# Designing a minibinder for an MD-2-related lipid-recognition protein

The target is the MD-2-related lipid-recognition domain-containing protein from Sophophora.

Target sequence: MIFSVGFLVTIFLIRKVHSLVEITNFECESLDRNFSDFEYCRLKSVNRTYKYISLKVHLFQTPVNQIKVNTAIYKRLNGYKPFLYNVTVDGCKFIKNQNSNPVTKFIFGVFKDATNMNHSCPYDHDIIMEKLSAESINFQITKILPFPEGKYMVKMNWFAYDINRAIIRLYITLTNSI

Starting binder sequence: MTEAEVKKLLAEVRRAAKRLGSPEQRQLLSAFLDIAEDNLDDDDELLDFIAEFLQALLERLRREARRDREDQ

A model of the two together, with the target as the first chain:
């Protein structure tokens, strides 16, 4: 009886904790191919439950010492509508003092360990993000912010020297497990 | 829900967030809630969804505060 109760509680807790993040699309667009271009921008499905995203950007006008990033979250209802978050951050200022911007630190924390951008400006090398998994995203997001089920799109507009150079779109679906 | 009702719920979430034990979580949630309030849209369909989110967040924050007190 004790083992049976412990087993049922464990199963119940596992099911209650899981909000499943599925990456459904990943899109990257260079707006200025003389400044930068994507070598690849990939969503890889290893199996039904393990997907990851990767990208590589060639920078043609290095060093780059001024970067801003606009991040906006959209919820799909009748079309994608702005959902609470639309913020532009000075990237070089942020990277130098990450504790000064708690929300940006949280967002950067999602992909910080997968990128070679975790150093102070300037950037004089290709930019890489490799194998950021849906599981890693799910762990970071659901830990504090219990987003409801549904379809979301995260849009990042990357600026260098106040010109919009690239757009990245990440499409996710959140589902509650049983 | 109306925008006014959502702002009232947002104020309740703010109060609950201040009771978290972790200074880092308090700072994160305070900053996030400031951003959310500044970007609040008065679209009726979106407001209902935002309310659902804030109610879930409020419940989580109240549960966290209870757990912290019981663990002390």
């Amino acid at each position: 009886m004790i083992f049976s109760v412990g087993f049922l509680v464990t199963i119940f807790l596992i099911r209650k904790v899981h909000s499943l993040v599925e990456i459904t699309n990943f899109e990257c667009e260079s707006l200025d191919r003389n400044f930068s271009d994507f070598e690849y921008c990939r969503l890889k499905s290893v199996n039904r439950t393990y997907k990851y995203i990767s990208l590589k950007v060639h920078l043609f006008q290095t060093p780059v010492n001024q970067i801003k990033v606009n991040t906006a979250i959209y919820k799909r209802l009748n079309g994608y509508k702005p959902f609470l978050y639309n913020v532009t951050v000075d990237g070089c200022k942020f990277i130098k003092n990450q504790n000064s911007n708690p929300v940006t630190k949280f967002i950067f924390g999602v992909f910080k360990d997968a990128t070679n951008m975790n150093h102070s400006c300037p950037y004089d090398h290709d930019i890489i993000m490799e194998k950021l998994s849906a599981e890693s995203i799910n762990f970071q997001i659901t830990k504090i912010l219990p987003f409801p089920e549904g379809k979301y799109m995260v849009k990042m507009n990357w600026f260098a020297y106040d010109i919009n150079r690239a757009i990245i779109r990440l499409y996710i679906t959140l589902t509650n497990s049983i | 829900m109306t925008e006014a009702e959502v702002k009232k719920l947002l104020a309740e979430v703010r109060r609950a967030a201040k009771r978290l034990g972790s200074p880092e979580q308090r700072q994160l949630l305070s900053a996030f809630l400031d951003i959310a309030e500044d970007n609040l849209d008065d679209d009726d369909e979106l407001l209902d969804f935002i309310a659902e989110f804030l109610q879930a967040l409020l419940e989580r924050l109240r549960r966290e505060a209870r757990r912290d007190r019981e663990d002390q």

All structures and binding effects described here are computed, and none is measured.

## p.Phe32Met, p.Ile35Met and p.Asn39Met

What happens when these three positions in the binder's second helix become methionine?

The variant underperforms the starting design in silico. Met32 keeps target Leu145 and adds Leu84, Met35 retains Tyr85, Val87 and Val103, and Met39 extends from Leu84 to Pro82, Phe83 and Asn86. Broader contact does not explain a loss, though flexible methionines may cost more to hold in place. The starting sequence remains the working design.

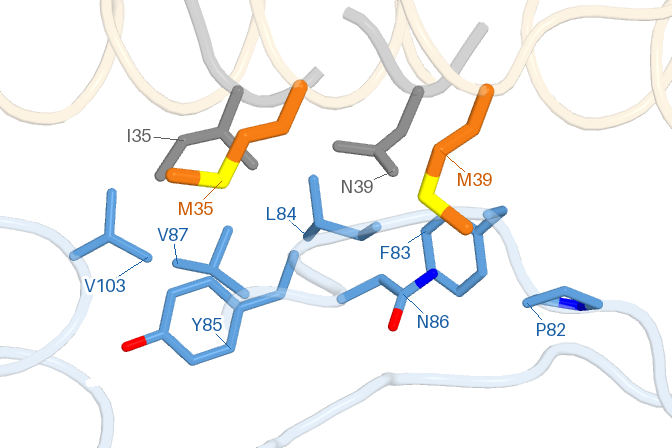
Substitutions p.Asn39Met and p.Ile35Met beside target Pro82 through Val87 and Val103, with old side chains gray, new ones orange and target residues blue. Here and below, any dashes link polar atoms that lie close in one sampled model; the description keeps to bonds found in a majority of the models.

## p.Ala56Gly

Does the methyl group at position 56, in the binder's third helix, matter?

Removing it is predicted to be tolerated, with little change. Alanine rests against target Pro146, which glycine only grazes, so this contact appears to contribute little. The working design keeps alanine.

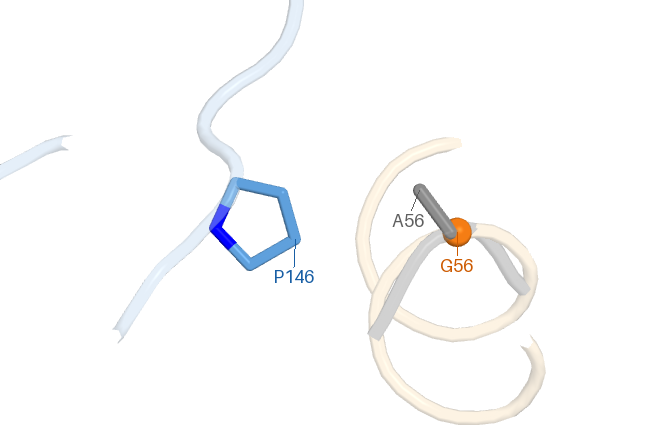
Substitution p.Ala56Gly beside target Pro146.

## p.Ile35Tyr, p.Leu40Asp and p.Ala56Glu

How does the binder fare with a tyrosine in its second helix and acids in the following loop and third helix?

The combination is predicted to weaken binding and is set aside. Tyr35 trades target Val87 and Val103 for Phe83, Leu84 and Asn86, keeping Tyr85. Asp40 loses leucine's faint contact with Leu84, and position 56 moves from Pro146 to Pro148. Binder Phe53 also loses target Phe83 and Leu145. The tyrosine may fit poorly against the valines, but its effect is not isolated.

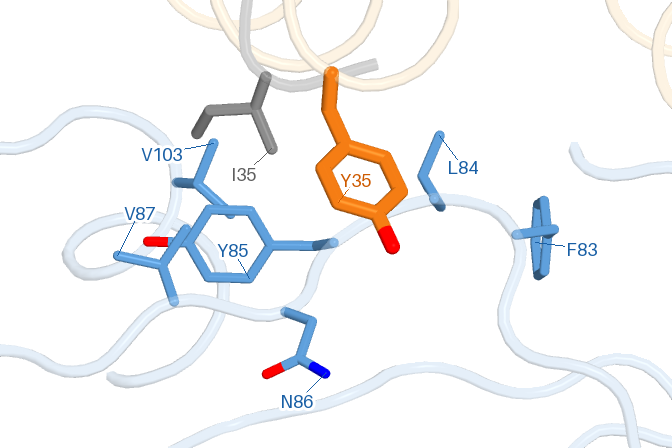
Substitution p.Ile35Tyr with target Phe83 through Val87 and Val103.

## p.Ala31Ser

What does a hydroxyl group add at position 31 of the second helix?

The design performs about the same in silico. Alanine brushes target Val103, whereas serine lies against Pro102. Either small side chain seems to suit this edge of the interface, and alanine stays.

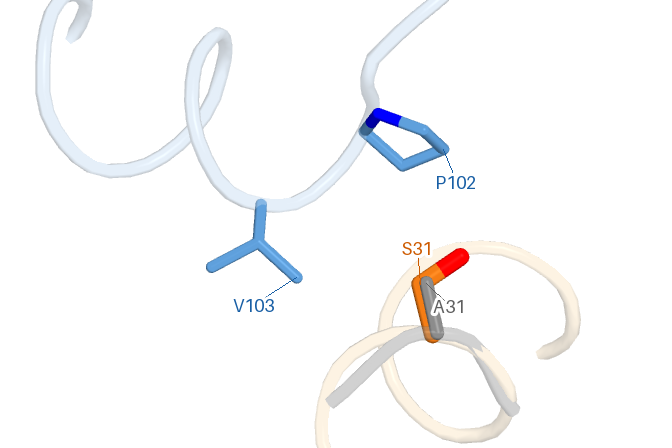
Substitution p.Ala31Ser near target Pro102 and Val103.

## p.Glu45Ser

Can serine stand in for the glutamate early in the third helix?

This substitution is predicted to destabilize the complex greatly. Glu45 lies against target Leu77 and forms a salt bridge with Lys81, while serine makes no lasting contact. Farther away, binder Phe53 loses target Leu145, and binder Arg60 loses its hydrogen bond to target Thr142. Glutamate's reach and charge probably both matter, and it is retained.

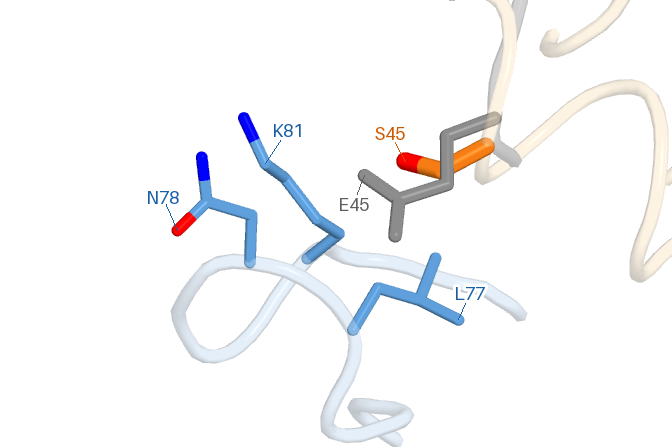
Substitution p.Glu45Ser near target Leu77, Asn78 and Lys81.

## p.Leu28Arg, p.Leu46Thr and p.Phe53Thr

What follows when three nonpolar residues across the second and third helices turn polar?

The variant underperforms by a wide margin in silico, and its placement on the target is too uncertain to assign contacts. In the unchanged working design, Leu28 meets target Pro102, Val103, Phe106 and Ile144, Leu46 meets Leu77, and Phe53 spans Phe83, Leu84 and Leu145 through Pro148. Losing so much hydrophobic packing at once is a plausible cause.

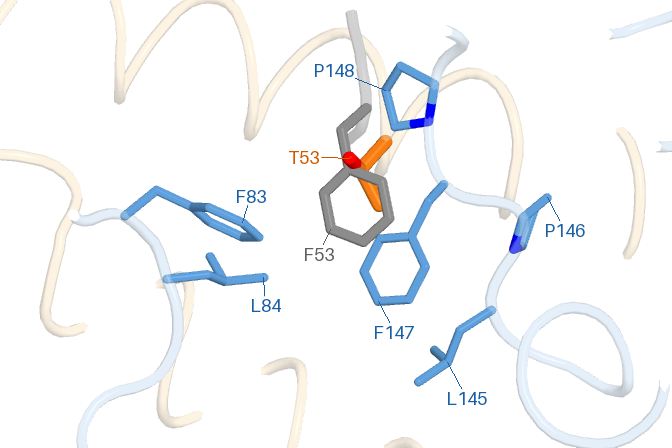
Substitution p.Phe53Thr with target Phe83, Leu84 and Leu145 through Pro148.

## p.Asp43Trp

How does tryptophan compare with aspartate in the loop before the third helix?

Tryptophan is predicted to weaken binding, so aspartate stays. Asp43 forms a salt bridge with target Lys81, whereas Trp43 settles against Leu84. Binder Glu45 also loses target Leu77. The new nonpolar contact apparently cannot repay the lost charge pairing.

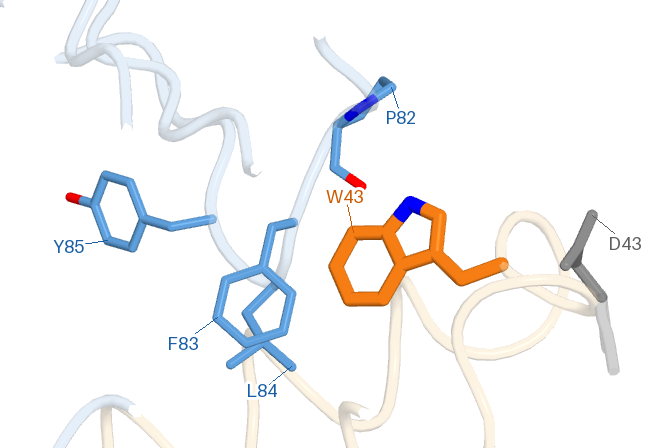
Substitution p.Asp43Trp near target Pro82 through Tyr85, with the old binder overlaid on the new pose.

## p.Glu45Val

What if position 45 carries a small, branched hydrophobic residue?

Valine is predicted to be severely damaging and is not kept. It only skims target Lys81, giving up the salt bridge and the contact with Leu77. Binder Ile35 also loses target Val87 and Val103. Like serine, valine is short and uncharged, which supports the case for a long acid here.

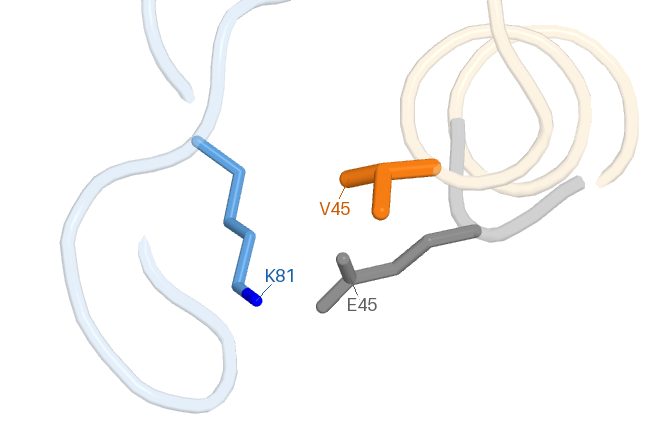
Substitution p.Glu45Val beside target Lys81, with the old binder overlaid on the new pose.

## p.Arg60Tyr

What is the effect of tyrosine farther along the third helix?

Predicted binding is essentially unchanged. Arg60 hydrogen-bonds to the backbone of target Thr142 and Lys143 and leans on Pro146. Tyrosine keeps only the proline contact, so either the hydrogen bonds add little or ring packing compensates. Arginine remains.

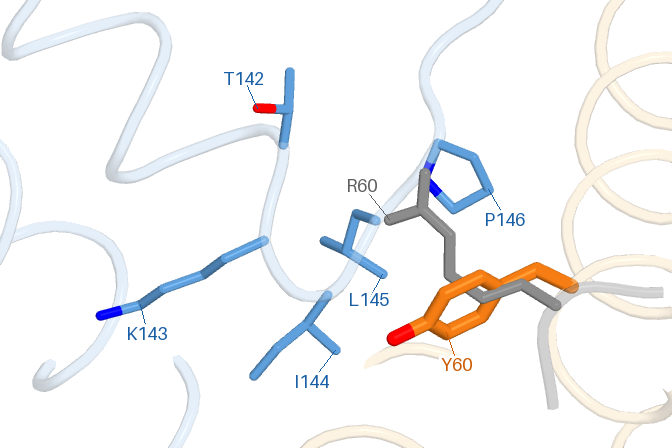
Substitution p.Arg60Tyr alongside target Thr142 through Pro146.

## p.Ile50Ala

What comes of trimming this third-helix isoleucine to alanine?

The variant outperforms the working design in silico and replaces it. Ile50 presses on target Phe83 and Leu84, which alanine scarcely reaches. Meanwhile, binder Phe32 gains target Phe147 and binder Leu46 gains target Lys81, although other contacts lapse, including binder Phe53 with target Phe83. A smaller side chain may let the helices settle more comfortably.

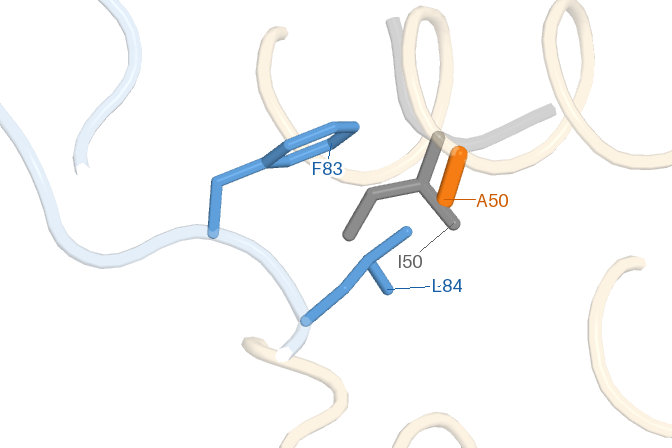
Substitution p.Ile50Ala facing target Phe83 and Leu84.

## p.Leu28Asn, p.Leu29Arg and p.Ile35Leu

How does the second helix respond to two polar residues and a change of isomer?

Together they are predicted to weaken binding sharply and are dropped. Asn28 gives up leucine's packing against target Val103, Phe106 and Ile144. Arg29 draws closer to Ile144 and Leu145 and hydrogen-bonds to the Ile144 backbone, while Leu35 keeps isoleucine's partners. Lost hydrophobic contact at position 28 is the likeliest cause, though it is not tested alone.

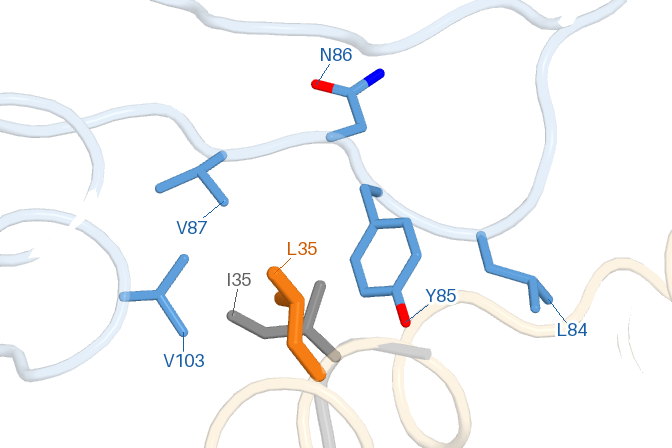
Substitution p.Ile35Leu with target Leu84 through Val87 and Val103.

## p.Gln27Arg, p.Leu46Glu and p.Glu52Asn

What results from arginine in the second helix, with glutamate and asparagine in the third?

The complex is predicted to be strongly destabilized, and the working design stands. The binder shifts on the target. Arg27, like glutamine, only brushes target Pro102. Glu46 loses Leu77 and Lys81 and just reaches Pro82, while Asn52 leaves Pro148. An acid near the lysine is evidently no guarantee of a salt bridge, and position 46 may need to stay nonpolar.

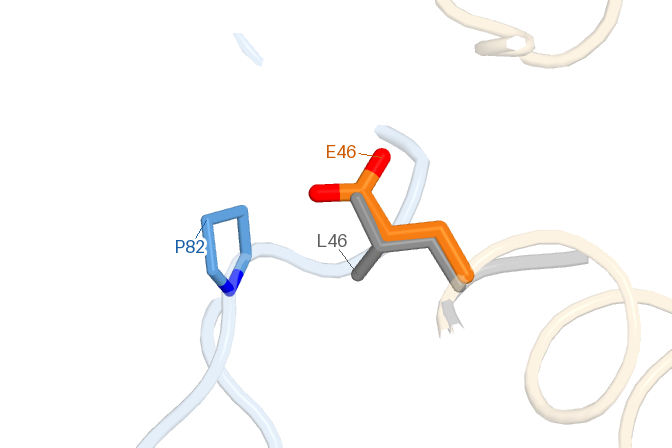
Substitution p.Leu46Glu near target Pro82, with the old binder overlaid on the new pose.

## p.Glu45Phe, p.Phe49Ser and p.Arg60Gln

What happens when the third helix gains one ring and loses another, along with an arginine?

This set badly underperforms in silico and is discarded. The binder again changes position. Phe45 finds no stable partner in place of target Leu77. Ser49 loses Lys75 and Pro148 and only grazes Leu77 and Phe83, and Gln60 trades a backbone hydrogen bond with Lys143 for contact with Pro146. Losing Glu45 may be enough, given the earlier single substitutions.

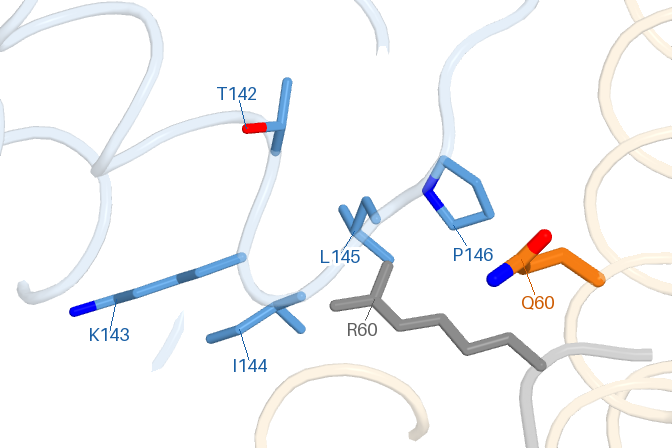
Substitution p.Arg60Gln alongside target Thr142 through Pro146.

## p.Asn39Ala, p.Leu46Arg and p.Glu52Pro

How do alanine in the second helix and arginine and proline in the third affect the complex?

They are predicted to be highly damaging and are not adopted. In a shifted pose, Ala39 keeps target Leu84 but loses Tyr85, Arg46 leaves Leu77 and Lys81 for faint contact with Pro82 and Phe83, and Pro52 loses Pro148. Arginine may be repelled by the lysine, and proline may distort the helix, but these effects cannot be separated.

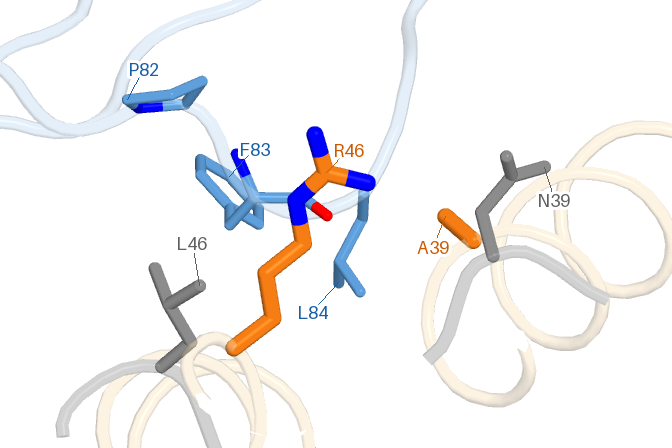
Substitutions p.Leu46Arg and p.Asn39Ala near target Pro82, Phe83 and Leu84, with the old binder overlaid on the new pose.

## p.Phe32Tyr, p.Glu45Phe and p.Leu46Tyr

What do new aromatic side chains in both contacting helices bring?

The variant is predicted to bind much more weakly, leaving the working design as it is. Tyr32 keeps target Tyr85 but loses Leu145 and Phe147. Phe45 moves to Phe83 and Leu84, and Tyr46 sits against Lys81 and Pro82, so neither retains Leu77. The rings find partners, but apparently less useful ones.

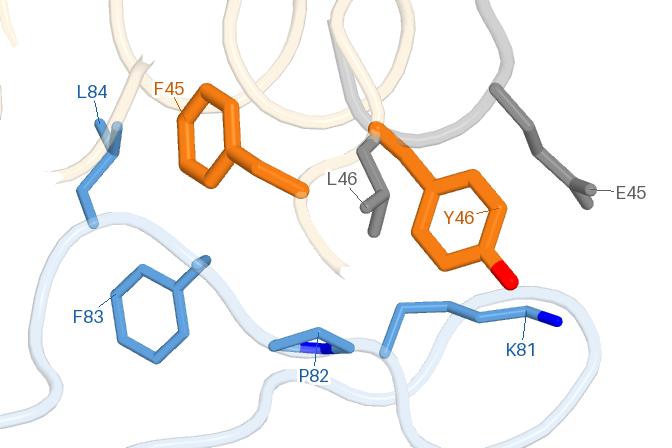
Substitutions p.Leu46Tyr and p.Glu45Phe near target Lys81 through Leu84, with the old binder overlaid on the new pose.

## p.Ala17Val, p.Phe49Glu and p.Glu52Ile

What if the first helix gains a valine while an acid moves from position 52 to 49 in the third?

The combination is predicted to be advantageous and becomes the working design. Glu49 gives up target Leu77 and Pro148, keeps Phe83, and turns its contact with Lys75 into a salt bridge. Ile52 offers Pro148 a nonpolar partner in place of glutamate. Position 17 makes no lasting target contact either way. Binder Glu45 also regains its salt bridge with target Lys81, absent from the previous working design. Better matching of charged and nonpolar surfaces is a plausible explanation, though no single substitution can be credited.

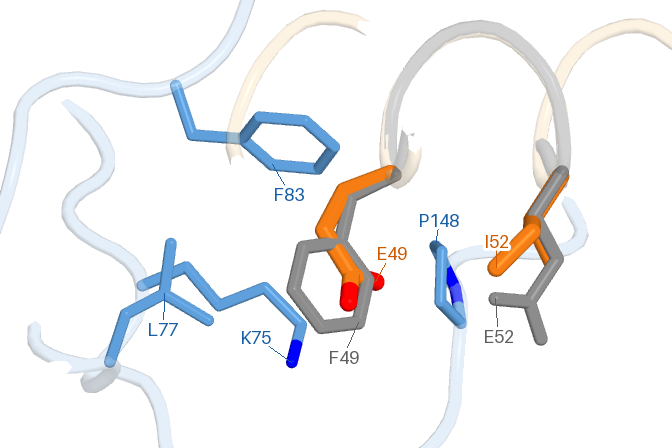
Substitutions p.Phe49Glu and p.Glu52Ile with target Lys75, Leu77, Phe83 and Pro148.

## The resulting design

The best design carries p.Ala17Val, p.Phe49Glu, p.Ile50Ala and p.Glu52Ile. It far outperforms the starting design in silico, and its interface is modelled with confidence.

Final binder sequence: MTEAEVKKLLAEVRRAVKRLGSPEQRQLLSAFLDIAEDNLDDDDELLDEAAIFLQALLERLRREARRDREDQ

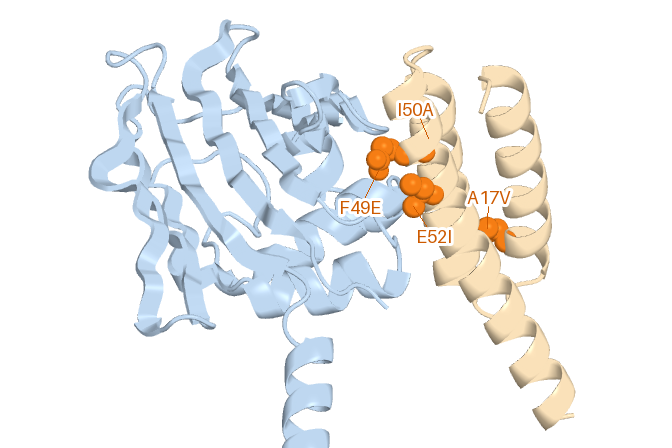
The whole final complex, with the target pale blue, the binder pale orange and side chains that differ from the start as orange spheres.

## What does this target want from a binder?

The predictions favor a hydrophobic center with acids along one edge. Binder Leu28, Phe32 and Ile35 together cover target Tyr85, Val87, Val103, Phe106, Leu145 and Phe147. Binder Leu46 meets target Leu77 and Phe83, while binder Phe53, flanked by Ile52 and Leu57, covers target Leu84 and the Leu145 to Pro148 loop. Variants that put polar residues at positions 28, 46 or 53 fare much worse, though always alongside other changes.

Single substitutions give the clearest evidence, favoring Glu45 and Asp43 opposite target Lys81 and a small residue at position 50. Glu49 opposite target Lys75 is supported only in combination. Positions 31, 56 and 60 each tolerate the one substitution tested alone there.

The predictions argue against removing the acids near Lys81, placing a charge at position 46, putting proline in the third helix, or adding bulk merely to touch more of the target.